# Fitting a minibinder to a DinI-like protein

How can a binder cover exposed hydrophobic side chains while accommodating the acidic groups around them? That is the problem posed by this site on a putative damage-inducible DinI-like protein from Gammaproteobacteria. All structures and binding effects here are computed, not measured.

Target: MRVEICIAKEKISKMPKGSVPALQQEMLRRVSKRYDDVDVIVKSASNDGLTILRAVDKESAHEFVQETLQEAWETADDWFIQ

Starting binder, with two helices: MSKEKVIFLLIFMEVMLSLLKSLLKQFGGKNKKTEKFVIERAKRIGEHAEEILEKAEKEEEEENQ

Predicted starting complex, target first:
Amino acid sequence: MRVEICIAKEKISKMPKGSVPALQQEMLRRVSKRYDDVDVIVKSASNDGLTILRAVDKESAHEFVQETLQEAWETADDWFIQ
Amino acid sequence: MSKEKVIFLLIFMEVMLSLLKSLLKQFGGKNKKTEKFVIERAKRIGEHAEEILEKAEKEEEEENQ
């Protein structure tokens, strides 16, 4: 499974240094608990977007990644050290 | 709460809402499960944002005493 999390350029430029690799690493850790052979890429793009490749049930994978993003956001004190 | 963490959390929240909107456009329509999912996640985002604000107000009050 490959998860691509695209963040609009204007938003990513305002994020603190290290935000992208921190989010990428945390999402890899969380998604790997449910799916095998996971790769997570967080990158800048023209628009915000979520792309999931090599998933059997894309709707369920999209919903899981959305839940996982929110859980990471809710618990950022545990992994986002700034 | 540090300024950098607040900025990160706010931008992260903007991205999550944008992705929820896209999810609804992609899988919504006749799929009531997806519509309920999006509404529920949006409500939880709002609830947690209020918790962040309450924590920040409490910390500010303690510093001023």

Each design mutates the parent, the best binder so far. Spelled-out residues and bare positions belong to the binder; abbreviated residues, such as Trp73, are the target's unless marked otherwise.

## Design 1

Phenylalanine 8 sits among Met15, Pro16, Trp79 and Phe80, leucine 9 against Trp73, and positions 26 and 27 near His62. Should we expect phenylalanine 8 to leucine, leucine 9 to phenylalanine, glutamine 26 to leucine and phenylalanine 27 to lysine to keep, gain or lose binding?

Prediction: Likely to lose binding. Lysine 27 pairs with Glu59, but position 8 leaves Trp79 and Phe80, and position 9 disengages. Lost packing probably outweighs the new salt bridge.

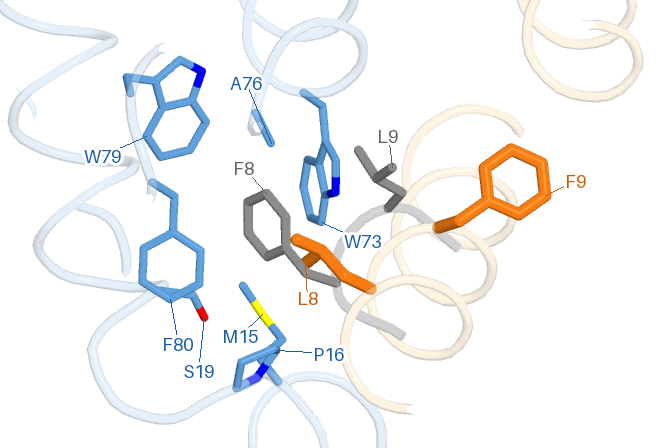
Phenylalanine 8 to leucine and leucine 9 to phenylalanine, old side chains gray and new orange, with target residues including Trp73 and Phe80 blue. Dashes in these pictures mark polar contacts in a single prediction; the text goes by what most predictions agree on, which may be fewer bonds.

## Design 2

Near phenylalanine 8, isoleucine 11 covers Lys11, Lys14 and Met15; histidine 48 meets Trp73 and Glu74. Is complex formation favoured by phenylalanine 8 to glutamate, isoleucine 11 to serine and histidine 48 to lysine?

Prediction: Strongly disfavoured. The binder shifts, and although lysine 48 reaches Asp77, positions 8 and 11 touch only Pro16. Polar groups presumably suit this hydrophobic patch poorly.

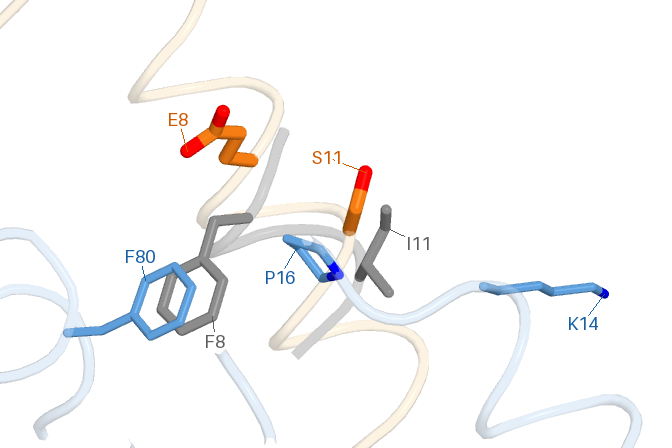
Phenylalanine 8 to glutamate and isoleucine 11 to serine near Pro16, with the old binder superimposed on the new pose.

## Design 3

Leucine 9 and isoleucine 45 contact Trp73, while arginine 44 pairs with Glu74. Would leucine 9 to glycine, arginine 44 to histidine and isoleucine 45 to leucine strengthen, weaken or preserve binding?

Prediction: Weaken it greatly, by this estimate. Positions 9 and 45 release Trp73, and the salt bridge becomes a hydrogen bond. Flexible glycine may also destabilise the first helix.

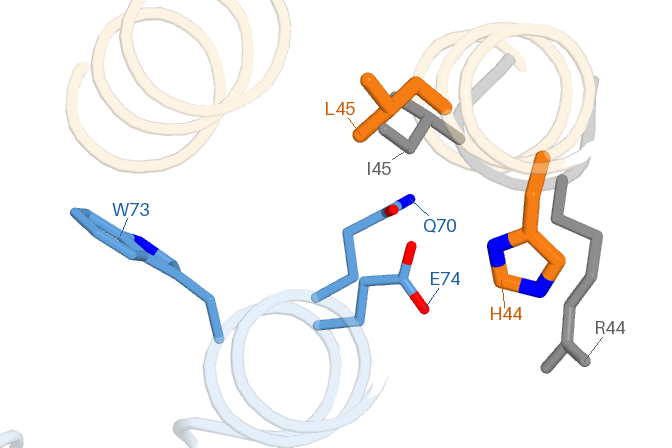
Isoleucine 45 to leucine and arginine 44 to histidine beside Gln70, Trp73 and Glu74.

## Design 4

Glutamate 4 touches Pro16, serine 18 hydrogen-bonds to Asp48, and lysine 33 grazes Glu63. What is expected of glutamate 4 to isoleucine, serine 18 to asparagine and lysine 33 to arginine?

Prediction: Likely to gain binding; this becomes the parent. Isoleucine adds Gln82, asparagine retains Asp48, and arginine bridges Glu59 and Glu63. Glutamate 14 also pairs with Lys11, so better charge matching plausibly contributes.

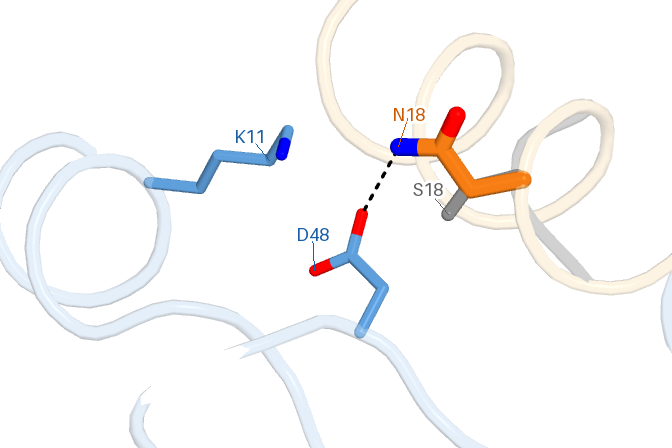
Serine 18 to asparagine near Lys11 and Asp48.

## Design 5

Position 8 occupies the Trp79 patch, 18 contacts Asp48, and 20 and 37 meet Gln66. Do phenylalanine 8 to leucine, asparagine 18 to aspartate, leucine 20 to threonine and phenylalanine 37 to aspartate favour the complex?

Prediction: They strongly disfavour it. The binder docks differently, with aspartate 18 against Lys11 and aspartate 37 detached. Removing aromatic rings while adding acids probably mismatches this acidic surface.

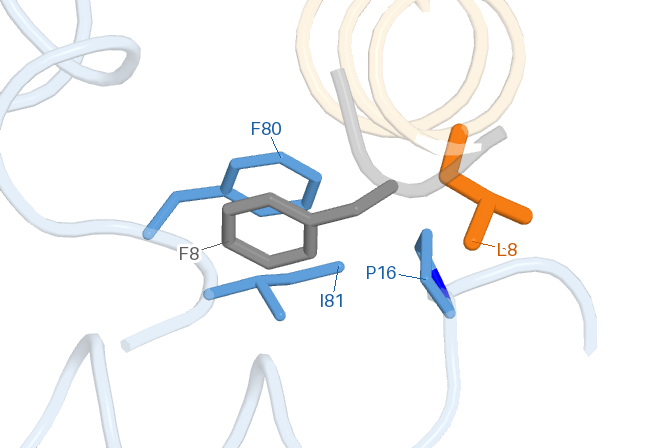
Phenylalanine 8 to leucine near Pro16, Phe80 and Ile81, with the old binder overlaid on the new pose.

## Design 6

Lysine 5 pairs with Asp77, position 18 contacts Asp48, and 27 and 33 engage Glu59. How would lysine 5 to tyrosine, asparagine 18 to histidine, phenylalanine 27 to histidine and arginine 33 to asparagine affect binding?

Prediction: It weakens, by this estimate. Tyrosine hydrogen-bonds to Asp77 and histidine 18 retains Asp48, but losing salt bridges and most packing at 27 apparently costs more.

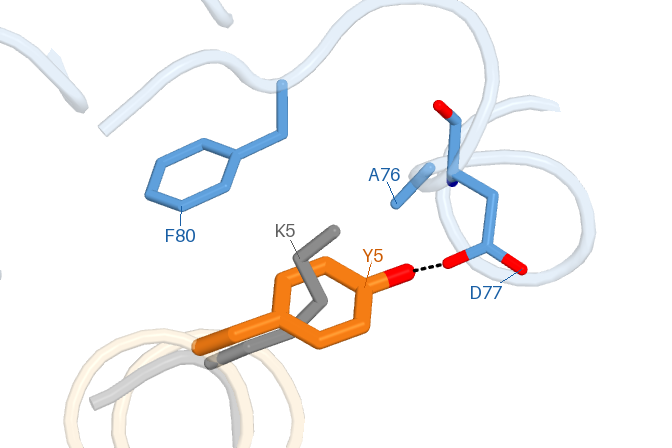
Lysine 5 to tyrosine beside Ala76, Asp77 and Phe80.

## Design 7

Position 8 contacts Trp79; 34, 37 and 44 line the acidic helix from Glu59 to Glu74. Is binding expected to hold with phenylalanine 8 to tryptophan, threonine 34 to arginine, phenylalanine 37 to histidine and arginine 44 to lysine?

Prediction: A large loss is likely. Tryptophan hydrogen-bonds to Ser19, and both basic replacements form salt bridges. Histidine trades broad packing for a hydrogen bond to Glu67, one possible cause.

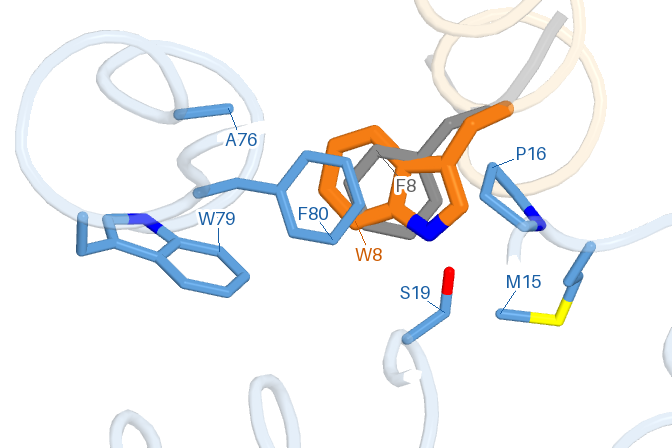
Phenylalanine 8 to tryptophan among Met15, Ser19, Trp79 and Phe80.

## Design 8

Positions 12 and 16 contact Leu69 and Trp73; 18 and 34 hydrogen-bond to Asp48 and Glu59, respectively. Is association favoured by phenylalanine 12 to leucine, methionine 16 to leucine, asparagine 18 to serine and threonine 34 to valine?

Prediction: Favoured; this becomes the parent. Leucine 12 retains only Leu23 and Trp73, leucine 16 adds a backbone hydrogen bond to Gln66, serine keeps Asp48, and valine rests against Glu59. The leucines may fit more comfortably, though no mutation is isolated.

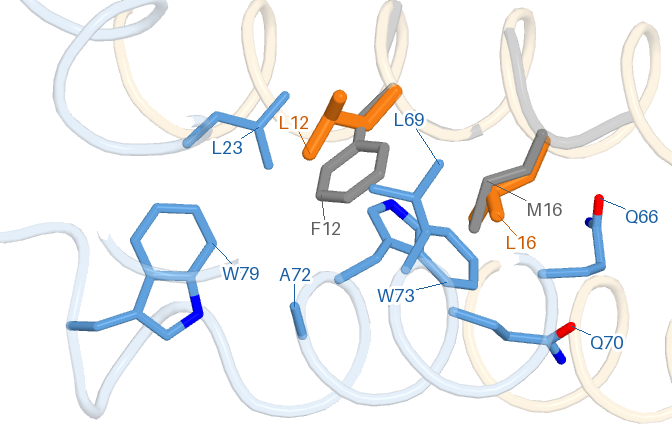
Methionine 16 to leucine and phenylalanine 12 to leucine near Leu23, Gln66, Leu69 and Trp73.

## Design 9

Valine 15 touches Ile7, leucine 19 covers Asp48 through Leu50, leucine 20 meets Gln66, and arginine 41 hydrogen-bonds to Gln70. Would valine 15 to threonine, leucine 19 to arginine, leucine 20 to valine and arginine 41 to histidine strengthen or weaken binding?

Prediction: Weaken it greatly, by this estimate. The binder cannot be placed reliably, so contacts offer no explanation. Burying charge at 19 might be costly.

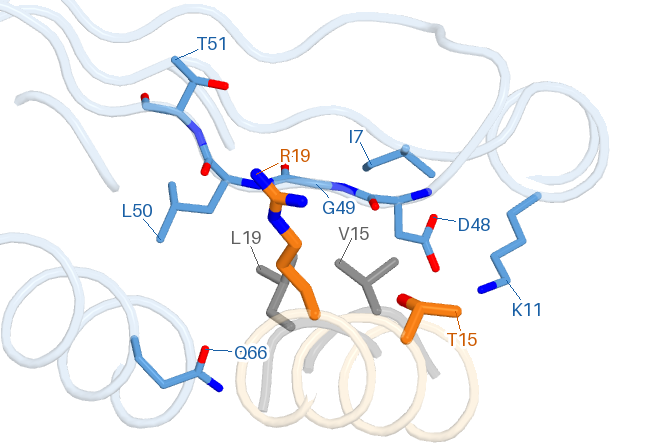
Leucine 19 to arginine and valine 15 to threonine near Ile7 and Leu50, superimposed on the parent's pose.

## Design 10

Isoleucine 4 touches Pro16 and Gln82, position 14 meets Lys11, and 13 and 52 contact Trp73. What should we expect from isoleucine 4 to lysine, methionine 13 to leucine, glutamate 14 to glycine and isoleucine 52 to phenylalanine?

Prediction: Likely to keep similar binding; the parent stays. Trp73 remains covered, while the lost Gln82 contact and diminished Lys11 contact seem dispensable.

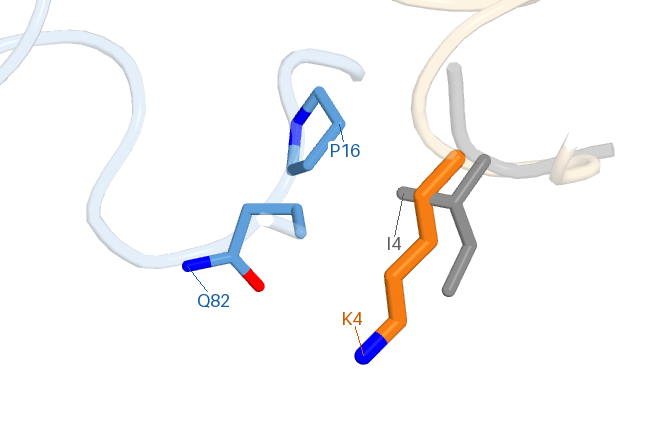
Isoleucine 4 to lysine beside Pro16 and Gln82.

## Design 11

Positions 9 and 13 lie against Trp73, and 27 against Glu59 and His62. Is complex formation favoured by leucine 9 to tryptophan, methionine 13 to glycine and phenylalanine 27 to asparagine?

Prediction: Disfavoured. Tryptophan maintains contact with Trp73, but glycine scarcely reaches it and asparagine disengages. Reduced hydrophobic coverage is a likely reason.

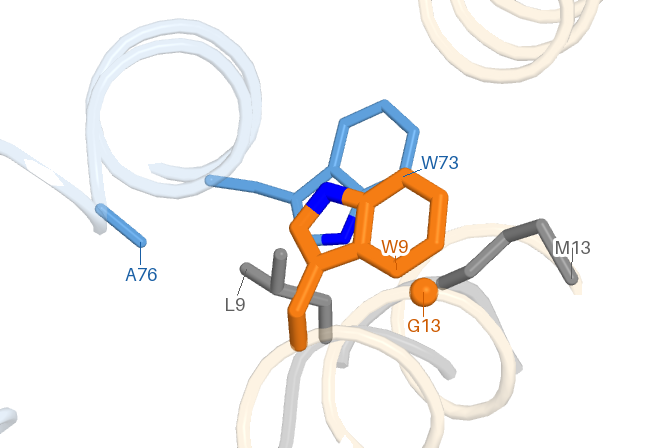
Leucine 9 to tryptophan and methionine 13 to glycine near Trp73 and Ala76.

## Design 12

Positions 13, 15 and 18 touch Trp73, Ile7 and Asp48, respectively. Would methionine 13 to isoleucine, valine 15 to tyrosine and serine 18 to asparagine strengthen, weaken or preserve binding?

Prediction: Roughly preserve it, by this estimate; the parent stays. Tyrosine additionally reaches Ile5, Asp48 and the Gly49 backbone, but losses elsewhere, including leucine 12's contact with Leu23, may offset this.

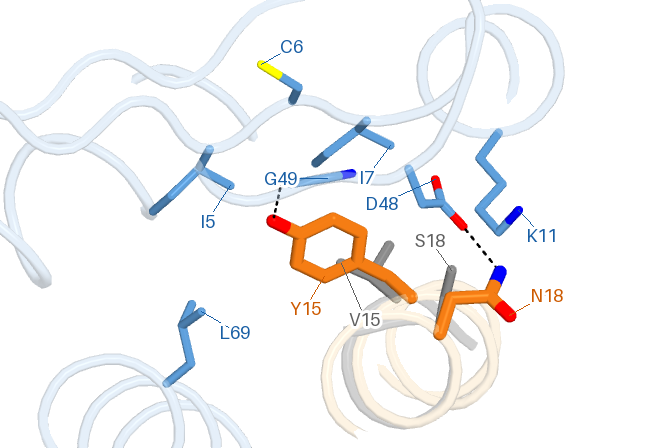
Valine 15 to tyrosine and serine 18 to asparagine near Ile5, Ile7, Asp48 and Gly49.

## Design 13

Position 39 has no lasting target contact, 41 meets Glu67 and Gln70, and 55 pairs with Asp77. Is a gain or loss expected from isoleucine 39 to glutamate, arginine 41 to lysine and lysine 55 to arginine?

Prediction: Binding likely stays similar, and the parent remains. Lysine 41 pairs with Glu67 and arginine 55 with Asp77, suggesting these charge-preserving swaps are tolerated.

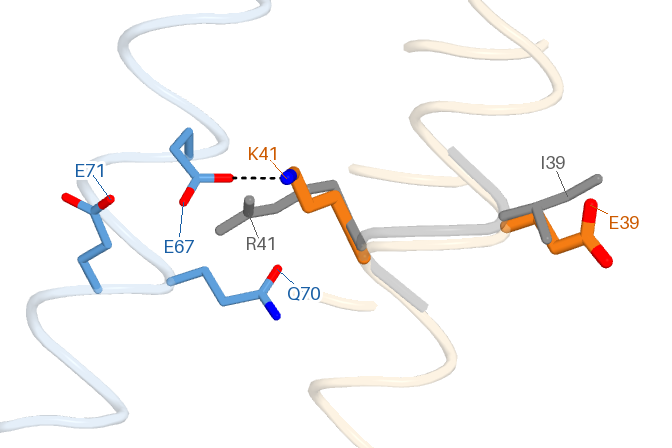
Arginine 41 to lysine and isoleucine 39 to glutamate, with Glu67, Gln70 and Glu71.

## Design 14

Isoleucine 4 touches Pro16, lysine 5 pairs with Asp77, and leucine 23 brushes His62. Do isoleucine 4 to glutamate, lysine 5 to leucine and leucine 23 to isoleucine favour or disfavour association?

Prediction: Neither appreciably; the parent stays. Leucine 5 lies against Asp77 and Phe80, and isoleucine 23 against His62 and Gln66. Packing may compensate for the missing salt bridge.

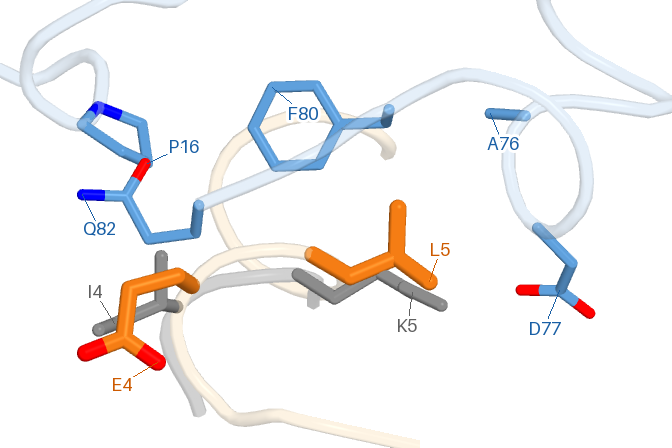
Lysine 5 to leucine and isoleucine 4 to glutamate near Pro16, Asp77 and Phe80.

## Design 15

Positions 9 and 48 contact Trp73, while arginine 33 bridges Glu59 and Glu63. How would leucine 9 to tyrosine, arginine 33 to lysine and histidine 48 to arginine affect binding?

Prediction: It weakens, by this estimate. Tyrosine adds hydrogen bonding to Asp77 and position 48 keeps its partners, but lysine 33 holds neither glutamate. Arginine's broad guanidinium group may span them better.

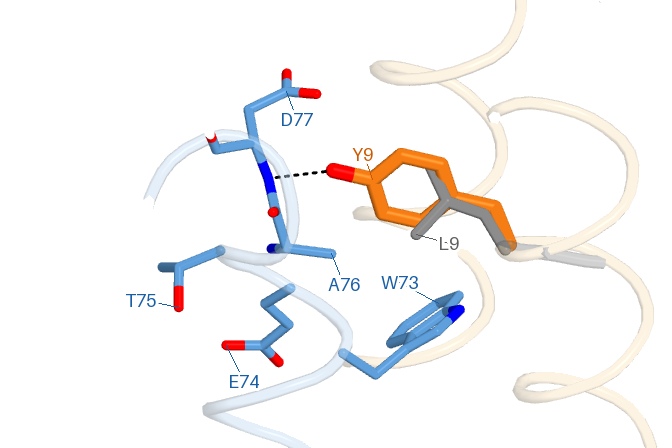
Leucine 9 to tyrosine beside Trp73, Ala76 and Asp77.

## Design 16

Position 8 contacts Trp79, 37 covers Glu63, Gln66 and Glu67, and 45 meets Gln70 and Trp73. What is expected of phenylalanine 8 to tryptophan, phenylalanine 37 to histidine and isoleucine 45 to valine?

Prediction: Likely to lose binding. Tryptophan additionally reaches Leu23, but histidine detaches and valine loses Gln70. Poorer packing along the second helix may be responsible.

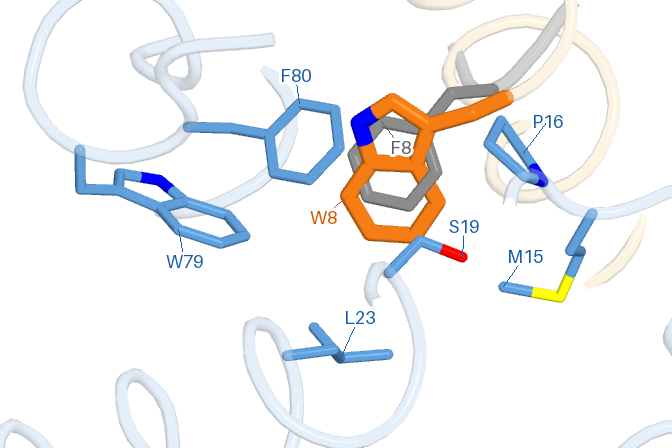
Phenylalanine 8 to tryptophan among Met15, Leu23, Trp79 and Phe80.

## Design 17

Position 20 touches Gln66, 41 and 45 meet Gln70, and 48 contacts Trp73. Is the complex favoured by leucine 20 to threonine, arginine 41 to valine, isoleucine 45 to asparagine and histidine 48 to lysine?

Prediction: Strongly disfavoured. Threonine only grazes Gln66, and valine gives up Glu67 and the hydrogen bonds to Gln70. Asparagine bonds to Gln70 instead, but is probably too polar beside Trp73.

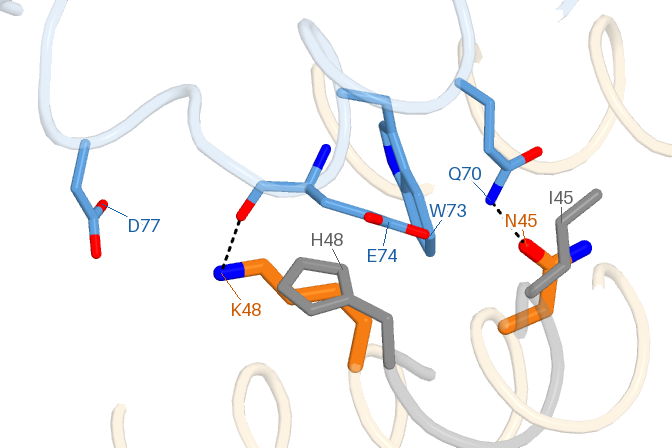
Histidine 48 to lysine and isoleucine 45 to asparagine near Gln70, Trp73 and Glu74.

## Design 18

Leucine 9 contacts Trp73, glutamine 26 skims His62, and arginine 41 engages Gln70. Would leucine 9 to tyrosine, glutamine 26 to glutamate and arginine 41 to lysine strengthen, weaken or preserve binding?

Prediction: Weaken it, by this estimate. Tyrosine bonds to Asp77 and lysine pairs with Glu67. As in design 15, position 5 loses Phe80 and 12 loses Leu23, suggesting that tyrosine disturbs neighbouring packing.

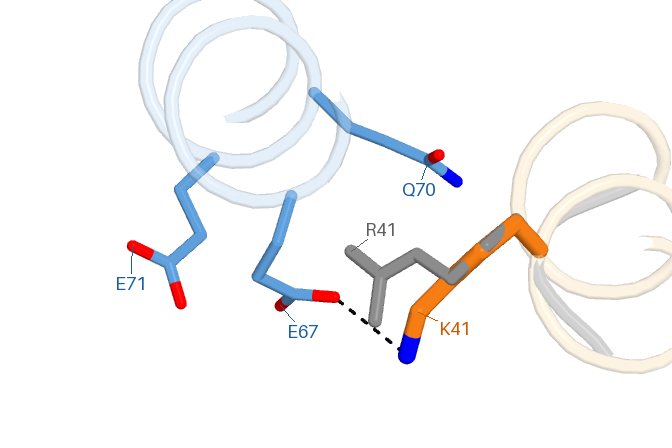
Arginine 41 to lysine beside Glu67, Gln70 and Glu71.

## Design 19

Position 19 covers Asp48 through Leu50, 26 skims His62, 41 engages Gln70, and 55 pairs with Asp77. What should we expect from leucine 19 to isoleucine, glutamine 26 to lysine, arginine 41 to lysine and lysine 55 to glutamine?

Prediction: Likely to keep similar binding; the parent stays. Isoleucine contacts Leu50, His62 and Gln66, while lysine 41's salt bridge to Glu67 may balance the one lost at 55.

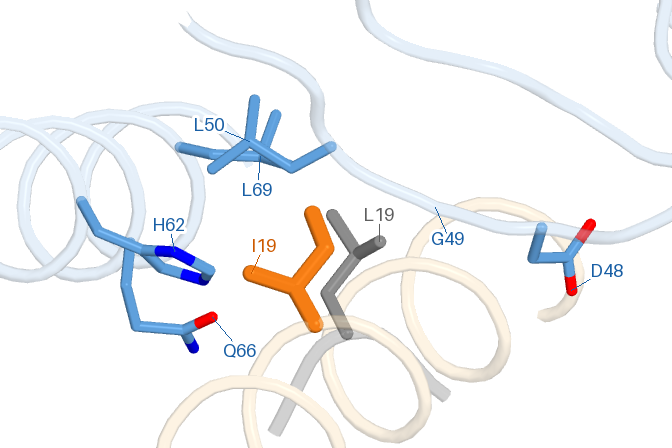
Leucine 19 to isoleucine near Asp48, Leu50, His62 and Gln66.

## What does this target want from a binder?

Design 8 is predicted to be best overall. It carries glutamate 4 to isoleucine, phenylalanine 12 to leucine, methionine 16 to leucine, lysine 33 to arginine and threonine 34 to valine.

Final binder: MSKIKVIFLLILMEVLLSLLKSLLKQFGGKNKRVEKFVIERAKRIGEHAEEILEKAEKEEEEENQ

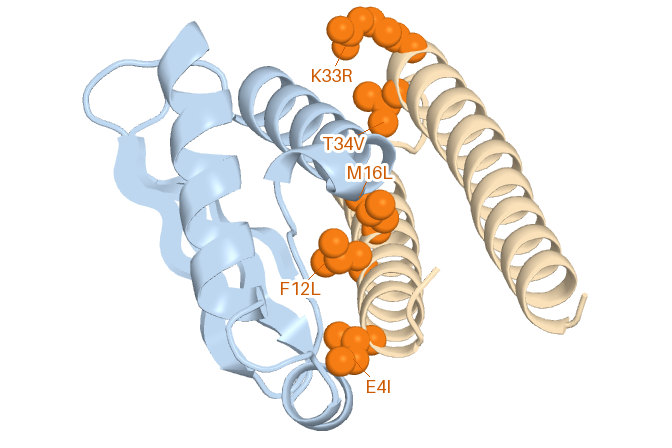
The final complex, with the target pale blue, the binder pale orange and side chains differing from the start as orange spheres.

The predictions favour a hydrophobic binder face: binder Phe8 against the target's Trp79 and Phe80, binder Leu9, Leu12, Leu16 and Ile45 around the target's Trp73, and nonpolar chains at 11, 13, 19 and 20. Along the target's acidic helix, they favour packing by binder Phe27 and Phe37, salt bridges from binder Arg33, and arginine or lysine at 41. Serine or asparagine at 18 suits Asp48, while positions 4 and 55 appear tolerant.

Because mutations come in groups, individual preferences remain inferences. Still, the predictions discourage replacing the phenylalanines at 8, 27 and 37, putting glycine or aromatics at 9, and trading central hydrophobic packing for polar contacts.